The target is the transcriptional regulatory protein DegU from a Flavobacteriales bacterium.

Target sequence: MKRIKVAIVEDDRDFRELLQAGIRNDAGIHVIATFPSGDRFLAELADLDADVVVMDINMPGTSGIDCVAKAKPQKPAMQFLMSTVFENPAYIFQALCAGATGYIVKSAPAKDLIAAVHDIHAGGSPMSPAIARSVVASFQGGTSPRILEERLTAKEREVLDGLATGLMYKEIGDKLGVNISTVRTHVRSIYDKLQVHSRADAVKRAYPDGRRP

Starting binder: MDYEKEFKEALKEGGKKLARLVRRMALDYLESGNEQEAERLLNRAFKFVMKEASKKQKERFVEKMKEFMEEQQ

Modelled complex:
């Protein structure tokens, strides 16, 4: 019988016991060690034969992310399933950079933890659905052009269309019958109204699906 | 859908370019009501980054993704 060898690193005793009890219900998983701190985990790392480590992010002393950063060079095949109290996407990205391979919220049912361990061991998804949803939801708030209820003038629209089709300022000016300094004035006004600082961003704001005039 | 070609091309231009592509694609899915596809896309992108990106590319990808999430305020 080939079971996934799991270690648990969690500083809260009650939650550590809950995780261990929850995982024990799966015949495919064997909890081979538990650690009450990142420092204790690191001290025993050289002799630890775990396939997957369930790692608490927020611990006194050495944080879970620092634990992954220190452990991954020594044990490149060891996979880290990060456990987080809060859906805090900033920690997810830092943990990825450190070498973590998966993430789950602590409030997840035991069945979800078991599934995540199997999934990570099989090379699956790095984020649980709840965490992925949280990250995706965070993308919506700050990018809406509806906060910017400005309308471009007809001339500014013509200049923007020239920008979107790849024309140089001189070419836009020639097309519209204006000098280059007038084109620059319109471009500045467009950038101010769209709250952007580049041609690429202006075009993206005006044509967010990639279509062109 | 196989996003790997698009991810590879964006990554050649840098981790920040890939982050912008991933966000745009995720928003496109959300606008068409495909929340689960946006979640799957995000997971594919992170898996690709962990597998294919250099340390510097990962750092720039992560930096830009954090900026997008902070813009929500």
């Amino acid at each position: 019988m080939k079971r996934i060898k799991v270690a648990i690193v969690e500083d809260d005793r009650d939650f550590r016991e809950l995780l261990q009890a929850g995982i024990r219900n799966d015949a495919g998983i064997h909890v081979i060690a538990t650690f009450p701190s990142g420092d204790r985990f690191l001290a025993e790392l050289a002799d630890l034969d775990a396939d997957v480590v369930v790692m608490d992010i927020n611990m006194p002393g050495t944080s879970g992310i620092d634990c992954v950063a220190k452990a991954k060079p020594q044990k490149p095949a060891m996979q880290f399933l990060m456990s987080t109290v809060f859906e805090n996407p900033a920690y997810i990205f830092q943990a990825l950079c450190a070498g973590a391979t998966g993430y789950i919220v602590k409030s997840a049912p035991a069945k979800d933890l078991i599934a995540a361990v199997h999934d990570i061991h099989a090379g699956g998804s790095p984020m649980s659905p709840a965490i992925a949803r949280s990250v995706v939801a965070s993308f919506q708030g700050g990018t809406s052009p509806r906060i910017l209820e400005e309308r471009l003038t007809a001339k500014e629209r013509e200049v923007l269309d020239g920008l979107a089709t790849g024309l140089m300022y001189k070419e836009i000016g020639d097309k519209l019958g204006v000098n280059i300094s007038t084109v620059r004035t319109h471009v500045r006004s467009i950038y101010d109204k769209l709250q952007v600082h580049s041609r690429a961003d202006a075009v993206k704001r005006a044509y967010p699906d990639g279509r062109r005039p | 859908m196989d996003y790997e070609k698009e991810f590879k091309e964006a990554l050649k231009e840098g981790g920040k370019k890939l982050a912008r592509l991933v966000r745009r694609m995720a928003l496109d899915y959300l606008e068409s009501g495909n929340e689960q596809e946006a979640e799957r896309l995000l997971n594919r992108a992170f898996k690709f980054v962990m597998k294919e990106a250099s340390k510097k590319q990962k750092e720039r990808f992560v930096e830009k993704m954090k900026e997008f999430m902070e813009e929500q305020q």

All structures and binding effects here are computed and would need experimental confirmation.

The first trial makes the binder mutations p.Met50Leu and p.Gln72Tyr. Met50 rests on target Leu96, and Gln72 on target Ser138 and Gly141. The change leaves predicted affinity about the same, so the starting binder remains the working design. The variant cannot be placed reliably on the target, leaving its contacts uncertain.

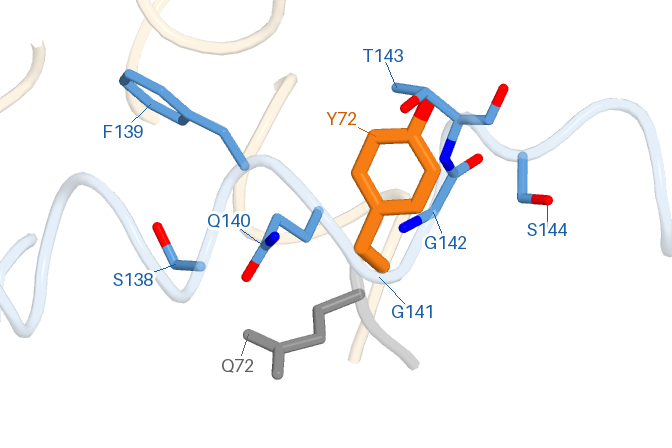
Overlay of p.Gln72Tyr on the earlier pose near target Ser138 and Gly141, with old side chains gray, new ones orange and target residues blue. These views use one predicted model apiece and draw its polar contacts as dashes; some don't hold up in repeat predictions, and the text doesn't count them.

Trial 2 combines p.Leu30Tyr, p.Glu39Thr and p.Gln72Asn. Leu30 touches target Val136 and Gln140, Glu39 forms a salt bridge with target Arg133, and Gln72 lies as before. Applied to the working design, the set favors predicted binding and is kept. Tyr30 retains target Val136, while Thr39 gives up the salt bridge and touches only target Ala132. Asn72 gains a hydrogen bond to the backbone of target Ser138, which its shorter amide may be better placed to make.

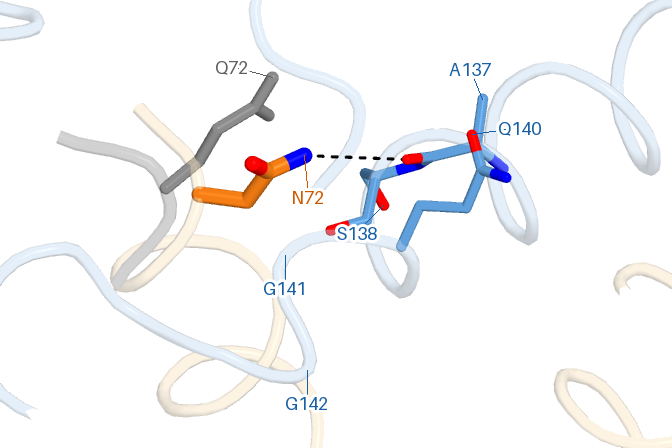
The p.Gln72Asn site with target Ser138 and Gly141.

Trial 3 introduces p.Phe46Tyr, p.Phe61Leu and p.Phe68Ala. Phe46 sits against target Phe93, Leu96 and Met127, Phe68 meets target Phe139, and Phe61 has no lasting contact. The set greatly impairs predicted binding and is dropped. No dependable pose emerges. Adding a hydroxyl to a greasy patch and trimming two large rings could each contribute.

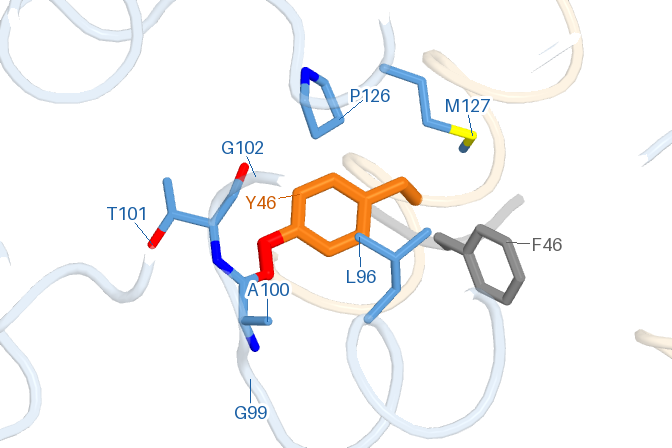
The p.Phe46Tyr site with target Leu96 and Met127.

Trial 4 makes p.Asn43Ser, p.Met65Ala and p.Lys66Leu. Asn43 hydrogen-bonds to the backbone of target Met127, Met65 touches target Phe93 and Phe139, and Lys66 touches target Gln94. Predicted target engagement is greatly improved, and all three are carried forward. The binder shifts: Ser43 bonds to the backbone of target Ser125, Ala65 keeps target Phe93, and Leu66 meets target Ala90. Smaller side chains may let the helices settle, since binder Phe46 now reaches target Tyr103 and binder Phe61 reaches target Leu96.

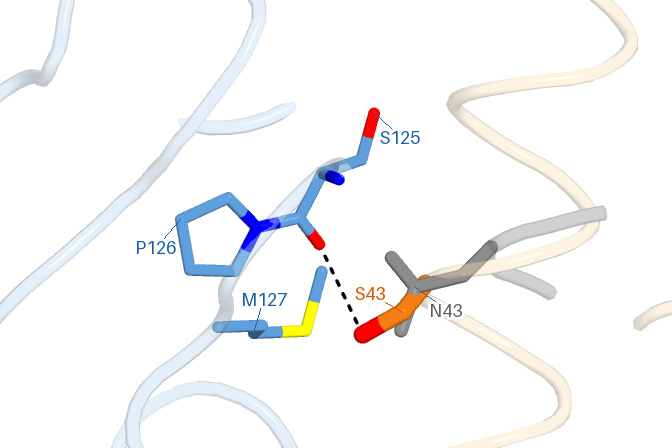
The p.Asn43Ser site with target Ser125, Pro126 and Met127.

Trial 5 tests p.Ala26Val, p.Glu35Lys and p.Lys58Met. Ala26 touches target Phe139, Glu35 pairs with target Arg133, and Lys58 hydrogen-bonds to the backbone of target Cys97. Within the binder, these changes decrease predicted affinity and are discarded. The pose moves, and Val26 and Met58 add contacts with target Val136 and Leu96, respectively. That packing apparently cannot offset losing both the salt bridge and the hydrogen bond.

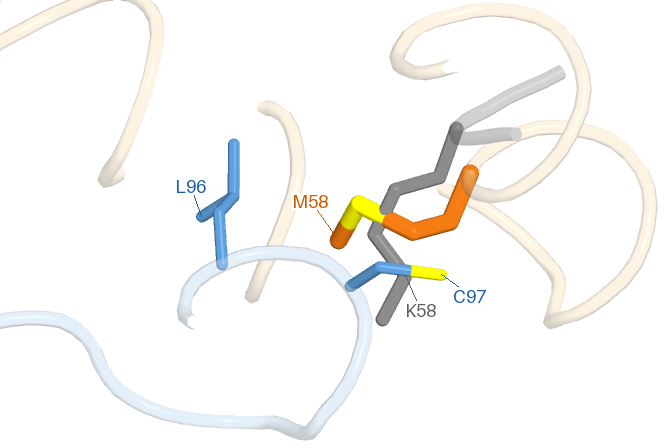
The p.Lys58Met site with target Leu96 and Cys97.

Trial 6 brings together p.Arg23Glu, p.Lys58Glu and p.Ala65Leu. Arg23 and Lys58 bond to the backbones of target Phe139 and Cys97, and Ala65 touches target Phe93. The combination strongly disfavors predicted binding and is set aside. Its position on the target is unresolved. Glutamate cannot donate hydrogen bonds to backbone carbonyls, and leucine may crowd the space at 65.

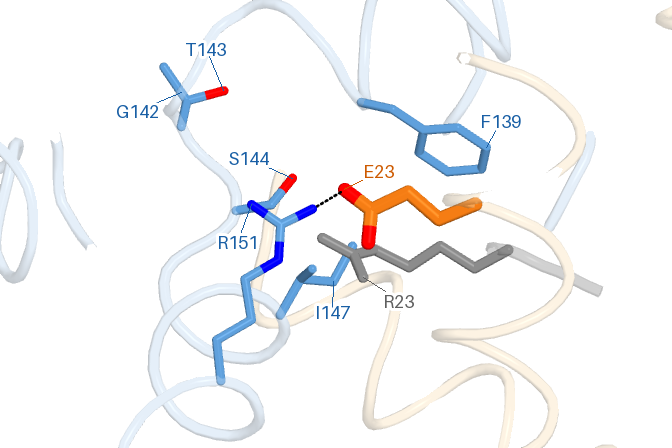
The p.Arg23Glu site with target Phe139 and Thr143.

Trial 7 applies p.Arg23His, p.Leu42Glu and p.Lys47Glu. Arg23 holds target Phe139, Leu42 nestles among target Met127, Ala132 and Val135, and Lys47 bonds to the backbone of target Gly123. This set severely impairs modelled binding and is not kept. No convincing pose is found. Burying a charge at 42 is a plausible cause, alongside replacing two long hydrogen-bond donors.

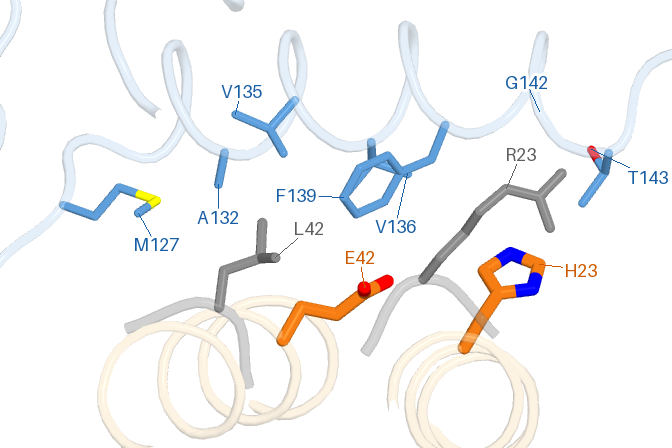
Overlay of p.Arg23His and p.Leu42Glu on the earlier pose, with target Met127, Val135 and Phe139.

Trial 8 pairs p.Leu27Val with p.Met50Gln. Leu27 touches target Phe139 and Gln140, while Met50 lies along target Leu96, Gly99 and Thr101. Predicted engagement improves, and both join the working design. Val27 keeps the same neighbors. Gln50 preserves the packing and adds hydrogen bonds to the backbones of target Leu96 and Ala100, suggesting that an amide suits the exposed backbone where this target helix ends.

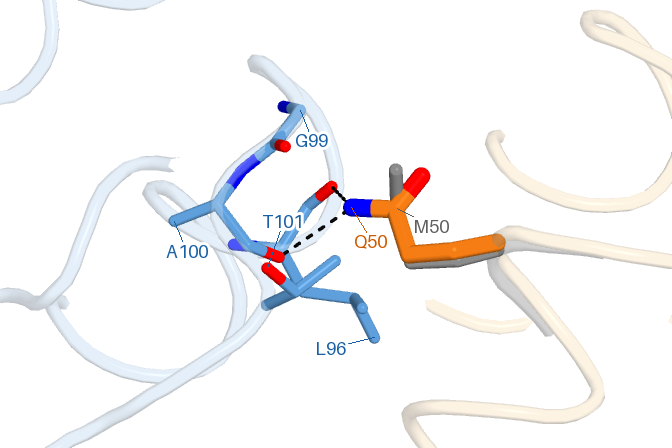
The p.Met50Gln site with target Leu96, Gly99, Ala100 and Thr101.

Trial 9 makes p.Glu35Asp and p.Phe68Ile, at residues that contact target Arg133 and Phe139, respectively. The changes increase predicted affinity and are retained. Asp35 keeps the salt bridge, and Ile68 still meets target Phe139. Binder Ala65 and Met69 now touch that ring too, perhaps because isoleucine leaves it more room.

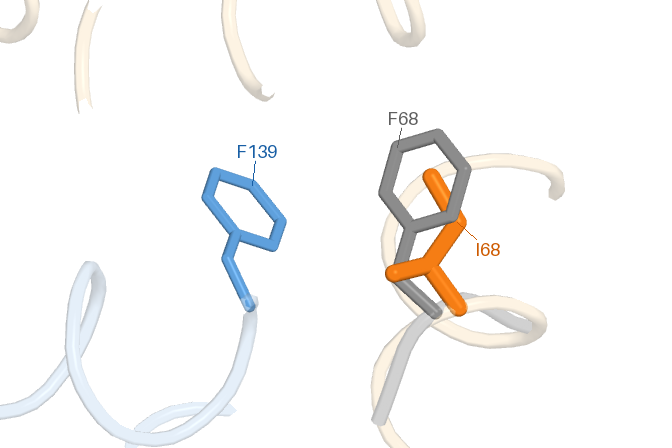
The p.Phe68Ile site with target Phe139, the old binder overlaid on the new pose.

Trial 10 tests p.Arg23Leu and p.Glu59Ser. Arg23 both packs against and hydrogen-bonds to target Phe139, whereas Glu59 only grazes target Cys97. Applied to the working design, the pair disfavors predicted binding and is dropped. Ser59 is similarly peripheral, and Leu23 keeps the packing but loses the bond. That loss, with another between binder Glu31 and target Gln140, probably explains the decline.

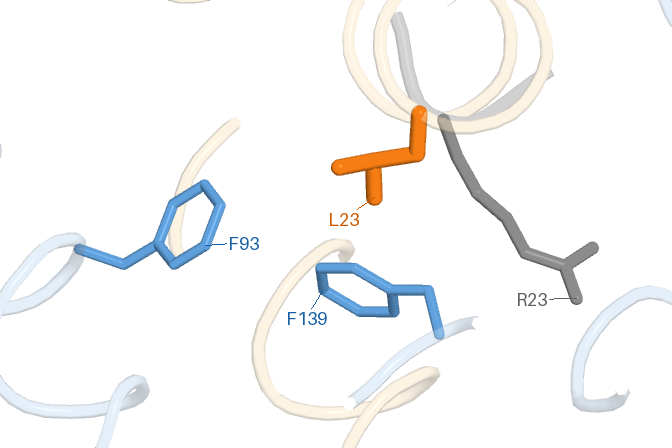
The p.Arg23Leu site with target Phe93 and Phe139, the old binder overlaid on the new pose.

Trial 11 combines p.Arg23Met, p.Phe46Tyr and p.Asn72Gly. Arg23 bonds to the backbone of target Phe139, and Asn72 to that of target Ser138 and Phe139. Phe46 is surrounded by target Ile92, Phe93, Leu96, Tyr103 and Met127. The set greatly impairs predicted binding and is discarded. Tyr46 keeps the same neighbors, though its hydroxyl may be costly to bury. Met23 and Gly72 lose their hydrogen bonds, likely loosening the hold on the end of this target helix.

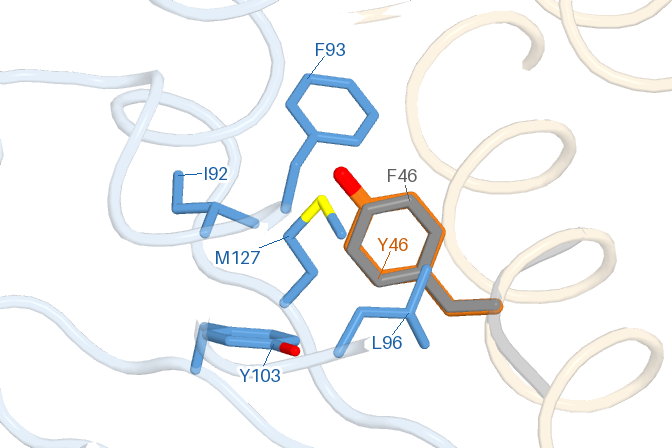
The p.Phe46Tyr site with target Phe93, Leu96 and Tyr103, the old binder overlaid on the new pose.

Trial 12 introduces p.Leu42Phe, p.Phe46Ile and p.Phe61Trp. Leu42 and Phe46 share target Met127, while Phe46 and Phe61 share target Phe93 and Leu96. Predicted engagement is greatly reduced, and the working design stands. The variant has no trustworthy pose. All three replacements are hydrophobic, so this surface probably demands particular shapes as well.

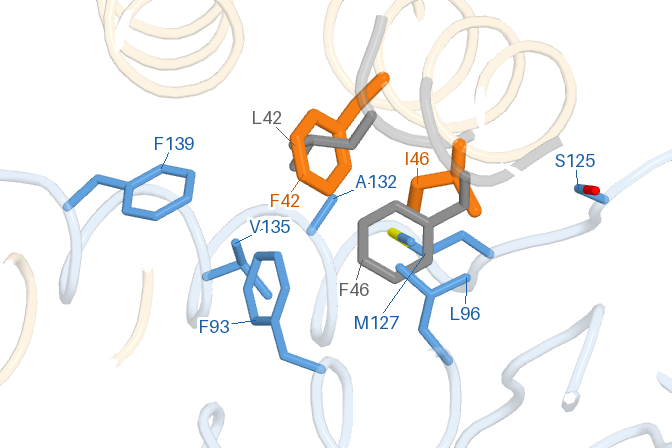
Overlay of p.Phe46Ile and p.Leu42Phe on the earlier pose, with target Phe93, Leu96 and Met127.

Trial 13 makes p.Leu66Phe and p.Asn72Thr. Leu66 touches target Ala90, and Asn72 bonds to the backbone of target Ser138 and Phe139. These changes sharply decrease predicted affinity and are not kept. Phe66 spreads onto target Phe93 and Gln94, while Thr72 keeps the bond to target Ser138 alone. The lost bond or crowding by the ring may contribute, but the contacts hardly explain so large a drop.

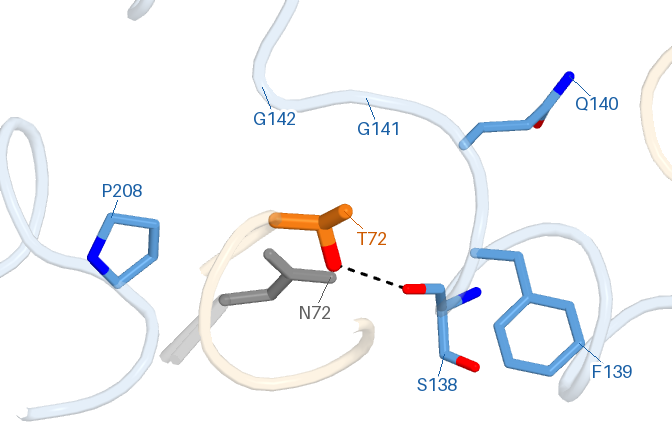
The p.Asn72Thr site with target Ser138, Phe139 and Gln140.

Trial 14 applies p.Ala38Val, p.Ser54Thr and p.Met69Ile. Neither Ala38 nor the loop residue Ser54 has a stable contact, while Met69 touches target Pro89, Phe93, Ser138 and Phe139. The set favors predicted binding and is carried forward. Thr54 stays clear of the target, and Ile69 keeps all those partners but Pro89. Val38 reaches target Ala132 and Val136, plausibly filling a small hydrophobic gap.

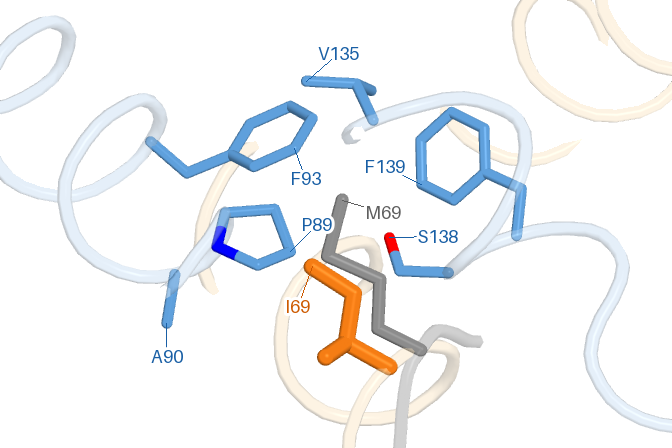
The p.Met69Ile site with target Pro89, Phe93, Ser138 and Phe139.

Trial 15 tests p.Arg24Lys, p.Ala26Tyr and p.Ile68Val. Arg24 has no persistent partner, Ala26 touches target Val136, and Ile68 touches target Phe139. The combination greatly impairs modelled binding and is dropped. Lys24 remains unengaged, and Val68 keeps its contact. Tyr26 extends to target Ala137 and Gln140, but binder Val27 and Tyr30 lose contacts, suggesting that the large ring pushes their helix away.

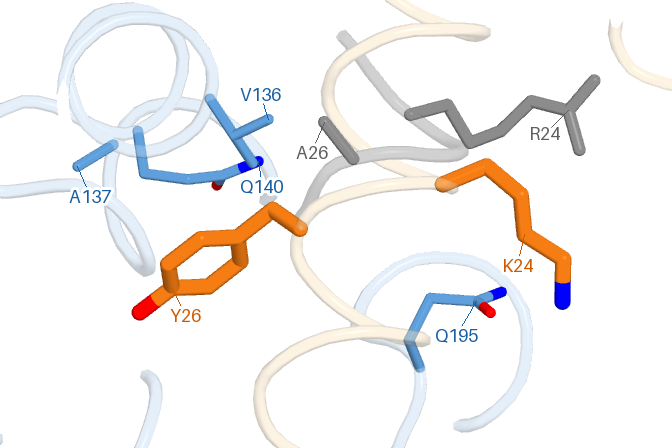
The p.Ala26Tyr and p.Arg24Lys sites with target Val136, Ala137 and Gln140, the old binder overlaid on the new pose.

Trial 16 makes p.Phe46Asp, p.Lys47Arg and p.Lys51Phe. Phe46 fills its hydrophobic pocket, Lys47 bonds to the backbone of target Gly123, and Lys51 has no regular contact. Predicted engagement falls steeply, and the set is discarded. No pose can be assigned with confidence. Putting a small, charged aspartate in the pocket is the likeliest cause, though it is not tested alone.

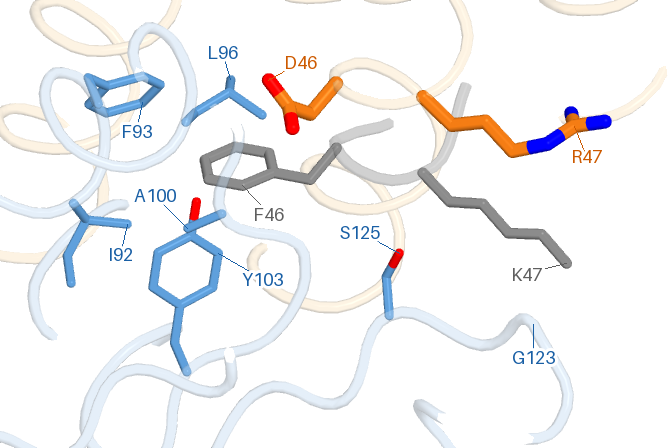
Overlay of p.Phe46Asp and p.Lys47Arg on the earlier pose, with target Phe93, Leu96 and Gly123.

The best design is that of trial 14, which accumulates the mutations of trials 2, 4, 8, 9 and 14. It is predicted to bind far better than the start, with a confidently modelled interface.

Final binder: MDYEKEFKEALKEGGKKLARLVRRMAVDYYESGNDQEVTRLLSRAFKFVQKEATKKQKERFVEKALEIIEENQ

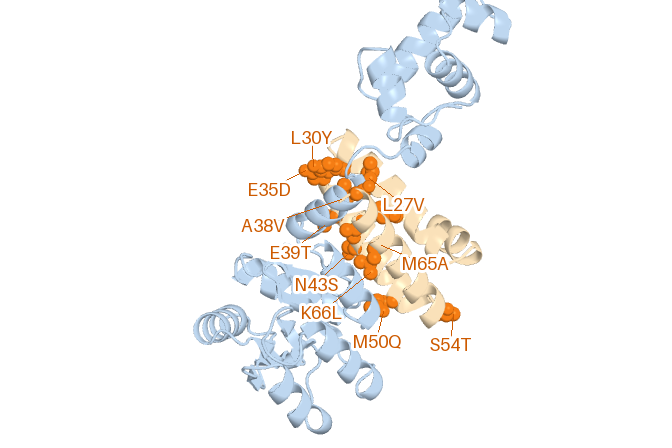
The final complex, with the target pale blue, the binder pale orange and side chains that differ from the start as orange spheres.

Because the mutations come in groups, preferences at single positions are inferences. The predictions favor a closely fitted hydrophobic center. Binder Phe46 occupies the pocket of target Ile92, Phe93, Leu96, Tyr103 and Met127, flanked by binder Leu42 and Phe61. Compact nonpolar residues complete the fit: binder Val38 against target Ala132 and Val136, and binder Ala65, Leu66, Ile68 and Ile69 around target Phe93 and Phe139.

At the rim, the predictions favor hydrogen bonds to the target's backbone. These run from binder Arg23 to target Phe139, Ser43 to Ser125, Lys47 to Gly123, Gln50 to Leu96, Gly99 and Ala100, Lys58 to Cys97, and Asn72 to Ser138 and Phe139. An acid at binder position 35 also appears preferable to lysine, although its salt bridge is not among the final contacts.

The predictions argue against charge or altered shape at binder positions 42 and 46, extra bulk at 26, 65 and 66, anything smaller than isoleucine at 68, and replacing Arg23 or Lys58. Added packing does not appear to compensate when it costs a polar anchor or displaces neighboring residues.